Researcher: A tryptophan in a loop stands out at the site on our target, a DUF3465 domain-containing protein from Acidobacteriota.

The target is: MRIGLGVALLFCTTGAAFAAKDVPVPTSCTPQVNAGLAQMIAQHPTRDIDNVMACGIATQRSRVQRGGPHGSHHVTTIAVTLPDGQKVNVQIVTNDDLDGPVVVQVNDPVFAYGQGYISHGLWAAGIHDTHCSTHRGADNGWVVVAGVKTPKSCPNTR

The starting minibinder is: MSELDRAIESIARRFARDNGRVYERHPARRLLARPGESFEEFAIRLFRAIADGRGGELERALRAVFFSSERSQIRAIRYLSELEEVIDRYR

Predicted starting complex, target first:
């Protein structure tokens, strides 16, 4: 059996690689929940980062961004307090095809877990892929709006 | 030029900077741009047309190009969402 760097990565997709971790939703939104987000913002990566959590309060009603072949998304903005007390806006993008529409109203408390990215303009960062994991290394994502978690469960949990 | 127009241009320039690889790879890109138009010039024209409610066929074609995968759609959504918020703020 030949194992090169690229070939070793392919062999890492065995049955165990299909299982994804479920991370529990925090019981309350404290600045410390946003510590990983703050670290990402400080590092200012050029790539999207798996397994980033954010929580805060929605400042606008969610908007539908109509999509092409991969469906529409719902987009909202939440105001987030970081551990150092800094306040930032964070964009949350949910996939209507995978999870159904996630409707958010102004002042809804929101928790989100998924793939984080650096943003710009009105937002410091964003989170998307708040759905069940589709690749190794990504935990199962979710979004909780006013206590309602989406998705409710994921089939390939470890 | 108005403050809104400058904001729209700023968003469009950033969109073009961050999405150039998606644009360059798509076989239909030549149907979207005018002869000699750079991607940045195209992005400015597009975002202004969307802001004026004149996107029409161009907006639909852009969605076909940039929404062809979820990753490219998310990269475009960041800027389209910012455009909507800026328009709302300056109305």
């Amino acid at each position: 059996m030949r194992i090169g760097l690229g070939v070793a990565l392919l062999f890492c997709t065995t049955g165990a690689a299909f299982a994804a971790k479920d991370v529990p939703v925090p019981t309350s939104c404290t600045p410390q929940v946003n510590a990983g987000l703050a670290q990402m913002i400080a590092q200012h990566p050029t790539r999207d980062i798996d397994n980033v959590m954010a929580c805060g309060i929605a400042t606008q009603r969610s908007r539908v961004q109509r999509g092409g072949p991969h469906g529409s998304h719902h987009v909202t903005t939440i105001a987030v307090t970081l551990p150092d007390g800094q306040k930032v806006n964070v964009q949350i993008v949910t996939n209507d095809d995978l999870d159904g529409p996630v409707v958010v109203q102004v002042n809804d408390p929101v928790f989100a877990y998924g793939q984080g990215y650096i943003s710009h303009g009105l937002w410091a960062a964003g989170i998307h892929d708040t759905h069940c994991s589709t690749h190794r290394g990504a935990d199962n994502g979710w979004v909780v709006v006013a206590g309602v978690k989406t998705p409710k469960s994921c089939p390939n949990t470890r | 030029m108005s403050e809104l127009d400058r904001a729209i241009e700023s968003i469009a320039r950033r969109f073009a900077r961050d999405n150039g690889r998606v644009y360059e790879r798509h076989p239909a890109r030549r149907l979207l741009a005018r002869p000699g138009e750079s991607f940045e010039e195209f992005a400015i024209r597009l975002f202004r047309a969307i802001a004026d409610g004149r996107g029409g066929e161009l907006e639909r074609a852009l969605r076909a190009v940039f929404f062809s995968s979820e990753r490219s759609q998310i990269r475009a959504i960041r800027y389209l969402s910012e455009l909507e918020e800026v328009i709302d703020r300056y109305r």

Modeller: Every structure here, and every gain, loss or tie, is a computational estimate rather than a measurement.

Researcher: The starting binder has no reliable placement, so the contacts of its Q73, in helix 4, are unknown. Which binds more strongly, Q73A or the start?

Modeller: The variant is predicted to be far stronger and becomes the current lead. A73 only grazes target H73, so a small side chain may let the helix settle closer.

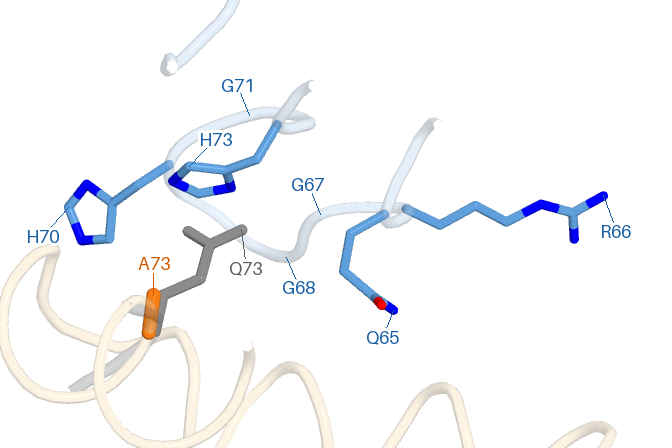
Q73A near target Q65, H70 and H73, with the old side chain gray, the new orange and target residues blue. In every panel, a dashed line is a polar contact in that particular model; some don't hold up in repeat predictions, and the text doesn't count them.

Researcher: Binder loop residue S69 brushes target H70, while I74 in helix 4 rests against target V93, Y117 and H128. Does S69N/I74W hold on as well?

Modeller: No, predicted binding is far weaker, so we drop it. No dependable placement emerges. Tryptophan may overcrowd that patch, though neither mutation is isolated.

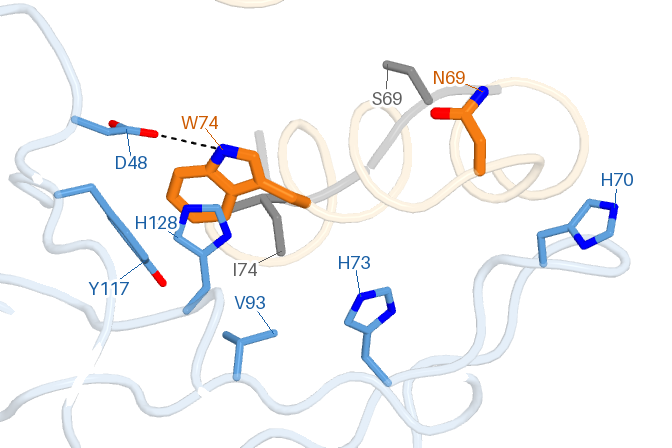
S69N/I74W near target H70, V93, Y117 and H128.

Researcher: In helix 4, I77 touches target Q65, H73 and V93, and E85 touches target L122. Is I77V/E85D worth making?

Modeller: Probably not; binding is predicted to fall sharply. Both keep their partners, and binder R14 gains target H120, but I74 loses target Y117 and S81 loses target W123. Shorter side chains may shift the helix.

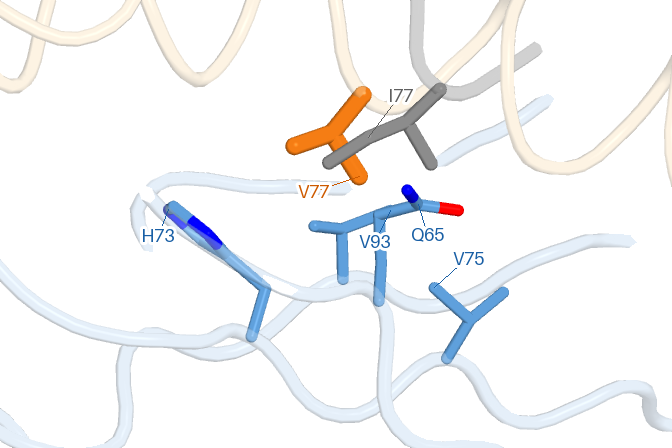
I77V near target Q65, H73 and V93.

Researcher: Could E85L alone, at that contact with target L122, weaken the interaction?

Modeller: Yes, it is predicted to, so E85 stays. Leucine reaches target Q60, L122 and W123, but binder E70 loses target N95. Glutamate's charge and length may matter more than extra hydrophobic contact.

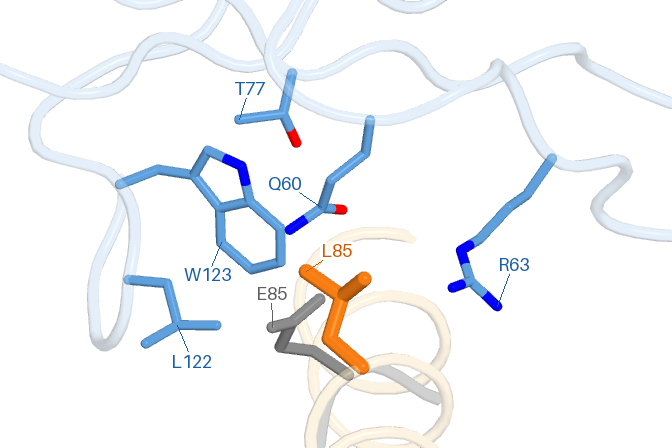
E85L near target Q60, L122 and W123.

Researcher: Binder E84, in helix 4, meets target R63, and I77 lies against target Q65, H73 and V93. Does I77Y/E84D make the binder less effective?

Modeller: Yes, far less in the prediction, so the current lead stands. The variant has no reliable placement, perhaps because tyrosine is too bulky here.

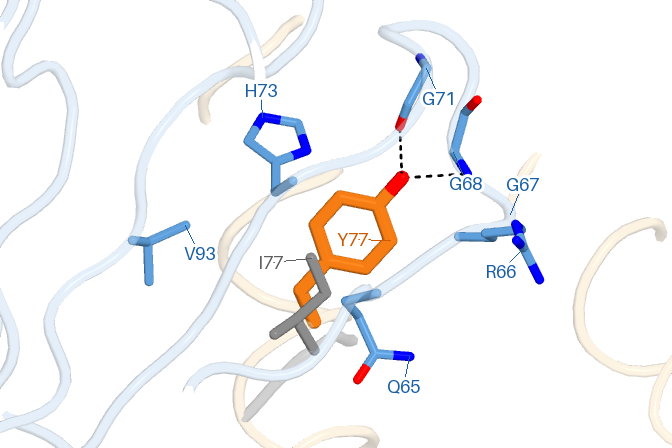
I77Y near target Q65, H73 and V93.

Researcher: Binder N19, in helix 1, has no lasting target contact. Should N19S keep, gain or lose binding?

Modeller: It is expected to keep it, and is not adopted. Serine also stays off the target, which may explain the tie.

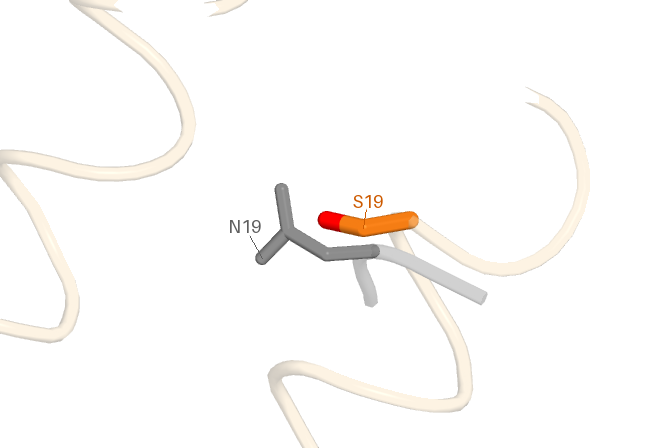
N19S, with no target residue close enough to draw.

Researcher: In helix 3, the binder's own R63 leans on target R66 and hydrogen-bonds to its backbone, while A64 has no stable partner. How does R63Q/A64E rank against the current lead?

Modeller: It is predicted to bind more strongly and takes over. Q63 lies against target G67 and G68, E64 has no steady contact, and binder Y79 loses its hydrogen bond to target H120. Less positive charge near target R66 plausibly helps.

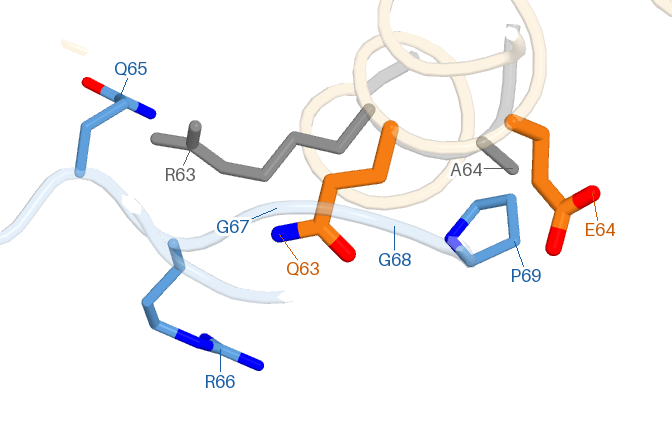
R63Q/A64E near target R66, G67 and G68.

Researcher: Binder S10, in helix 1, sits off the interface. Does S10D still hold on?

Modeller: Yes, about as well by prediction, so S10 stays. Aspartate finds no target partner either.

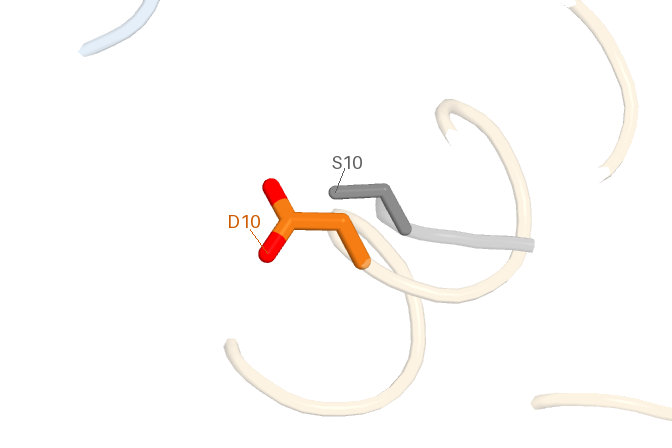
S10D, with no target residue close enough to draw.

Researcher: The backbone of binder loop residue S68 hydrogen-bonds to target H70, and S81 in helix 4 touches target W123. Is S68T/S81Y worthwhile?

Modeller: Probably not; a large loss of binding is predicted, with no trustworthy placement. Tyrosine may not fit beside the tryptophan, though threonine could also disturb the loop.

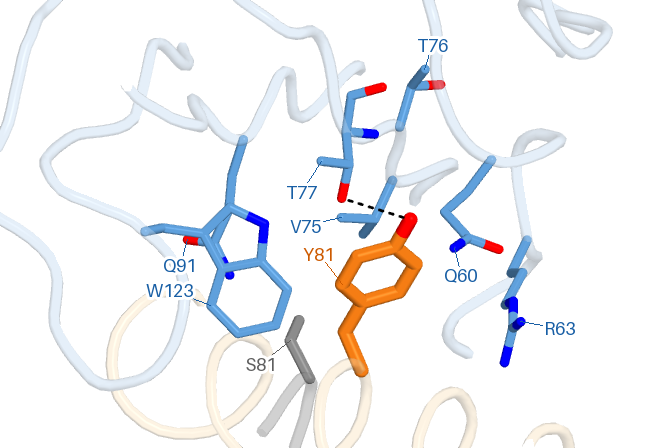
S81Y near target V75, Q91 and W123.

Researcher: Binder E9, in helix 1, makes no regular target contact. Could E9R weaken binding?

Modeller: Unlikely; predicted binding stays similar, and we keep E9. Arginine also lacks a partner, and binder Y79 regains its hydrogen bond to target H120 without evident benefit.

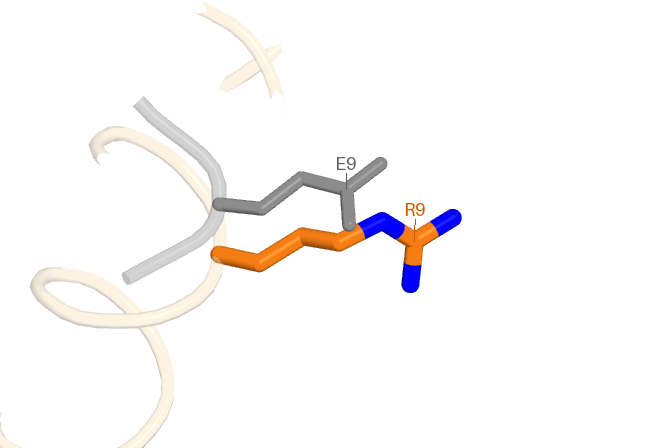
E9R, with no target residue close enough to draw.

Researcher: In helix 4, I74 contacts target V93, Y117 and H128, and L80 contacts target Q65. Is I74L/L80V less effective?

Modeller: No, it is modelled as about equal, and is not adopted. L74 keeps only target H128, while V80 keeps Q65. Binder Q63, F67 and E70 lose contacts, but E82 gains target L122 and W123, possibly compensating.

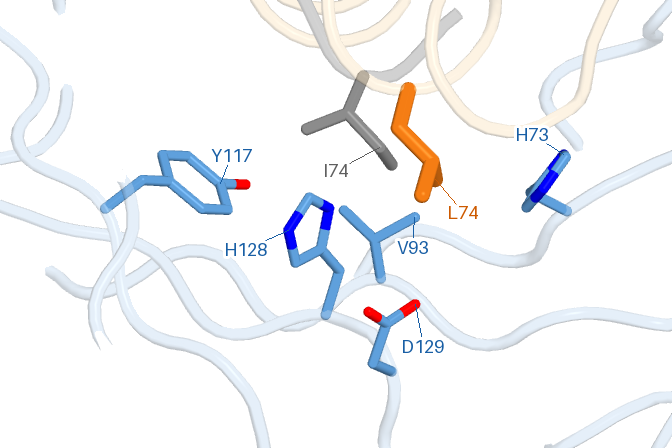
I74L near target V93, Y117 and H128.

Researcher: Binder E84 now only skims target R63. Should E84D keep, gain or lose binding?

Modeller: It is expected to keep it, and E84 stays. Aspartate forms a salt bridge with target R63 for no clear gain. This points to tyrosine as the likelier problem in I77Y/E84D.

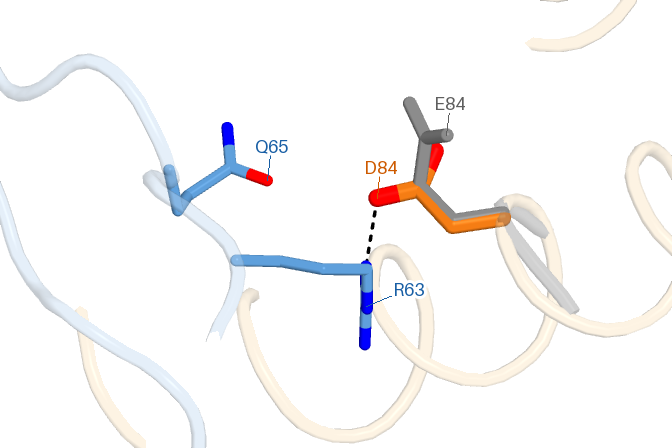
E84D near target R63 and Q65.

Researcher: Binder R78, in helix 4, forms a salt bridge with target D48 and touches Y117 and H120. I74 still meets target V93, Y117 and H128. Which is stronger, I74L/R78S or the current lead?

Modeller: The current lead, by a wide predicted margin. The variant cannot be placed reliably. Since I74L is tolerated alongside L80V, losing arginine's charge and reach is the likelier cause.

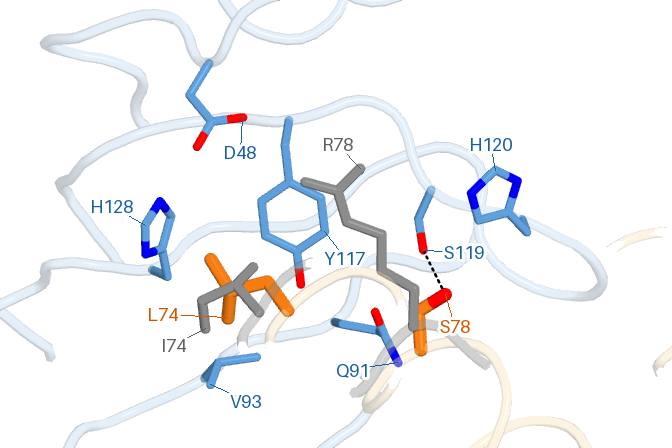
I74L/R78S near target D48, Y117, H120 and H128.

Researcher: In helix 4, Y79 rests on target H120, and E85 on target L122 and W123. Does Y79L/E85Q hold on as well?

Modeller: No, predicted binding is far weaker, so we discard it. L79 loses steady contact, Q85 only brushes target G121 and L122, and binder E70, I74 and E82 shed contacts. Removing the ring, the charge or both may unseat the helix.

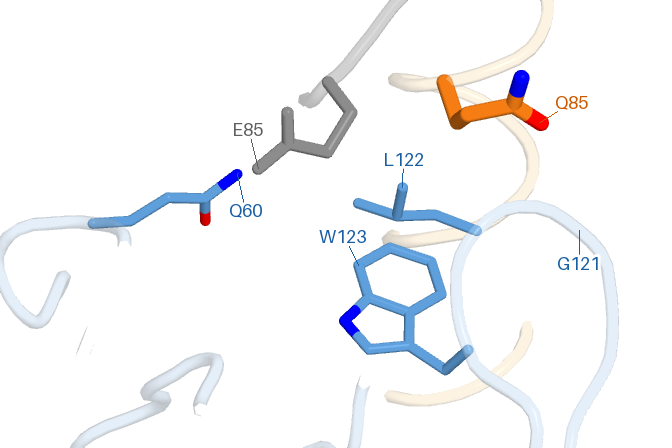
E85Q near target G121, L122 and W123.

Researcher: Binder loop residues L32 and A33 have no persistent target contacts. Is L32A/A33M worth it?

Modeller: Probably; a gain is predicted, making it the current lead. Neither new residue engages the target. However, binder Q63 hydrogen-bonds to the backbone of target G68, E64 hydrogen-bonds to target H70, and binder F67 meets that histidine as S68 loses its bond there. The effect is presumably indirect.

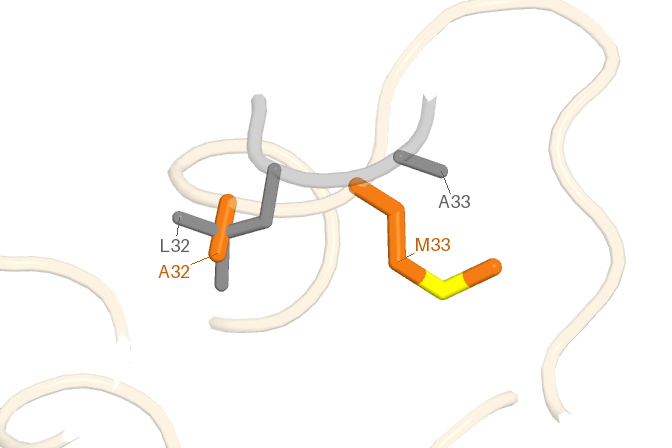
L32A/A33M, with no target residue close enough to draw.

Researcher: Binder Q63 now touches target G67 and bonds to the G68 backbone. Could reverting it with Q63R weaken the interaction?

Modeller: Yes, weaker binding is predicted, so Q63 stays. Arginine bonds to the backbone of target R66 but brings like charges together. Binder E64 and F67 lose target H70, although S68 regains its bond there. Repulsion is a plausible cause.

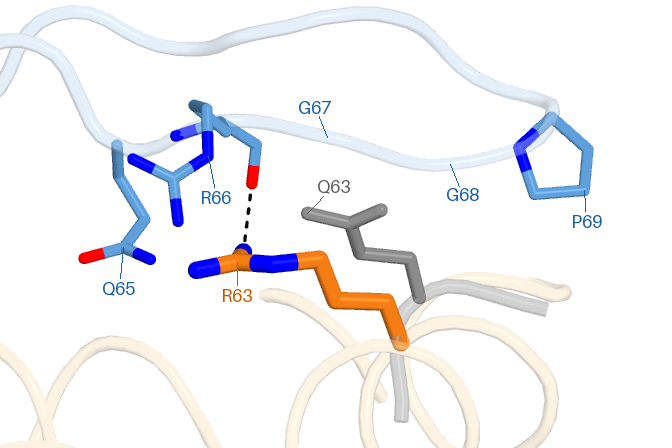
Q63R near target R66, G67 and G68.

Researcher: Binder N19 still has no steady target partner. Does N19L make the binder less effective?

Modeller: No, it is predicted to be more effective and is kept. L19 stays off the target and binder Q63 loses its bond to target G68, so contacts don't explain the gain. Leucine may stabilize helix 1 better than asparagine or serine.

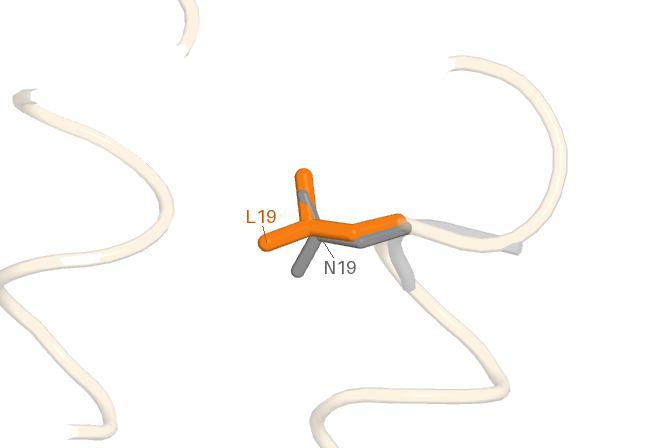
N19L, with no target residue close enough to draw.

Researcher: Which design is best overall?

Modeller: N19L/L32A/A33M/R63Q/A64E/Q73A, with a confidently modelled interface and far better predicted binding than the start: MSELDRAIESIARRFARDLGRVYERHPARRLAMRPGESFEEFAIRLFRAIADGRGGELERALQEVFFSSERSAIRAIRYLSELEEVIDRYR

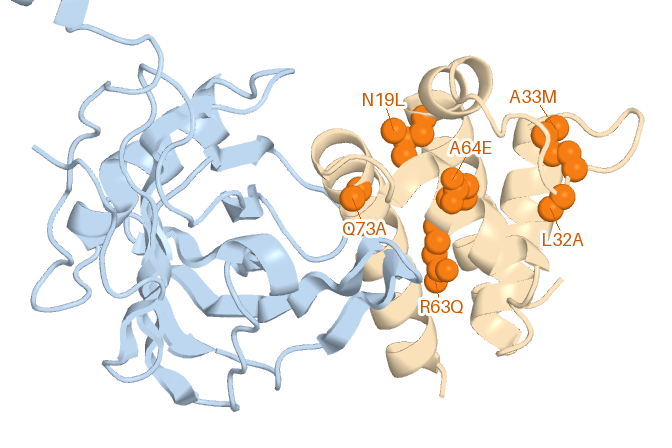
The final complex, with the target pale blue, the binder pale orange and side chains that differ from the start as orange spheres.

Researcher: What does this target want from a binder?

Modeller: The predictions favor an interface carried mainly by helix 4. Medium-sized hydrophobic residues at 74 and 77 cover the patch around target V93, with a small residue at 73. R78 and D88 form salt bridges with target D48 and R63, respectively. E70 hydrogen-bonds to target H73 and N95, and S81 to target Q91. Aromatic Y79 and acidic E82 meet target H120, and glutamate is preferred at 85, beside target L122.

In helix 3, they favor neutral Q63 against target G67, with E64 and F67 engaging target H70. They disfavor arginine at binder position 63 and leucine at 85. Less certainly, because those mutations come in pairs, they discourage large aromatics at 74, 77 or 81 and the loss of R78.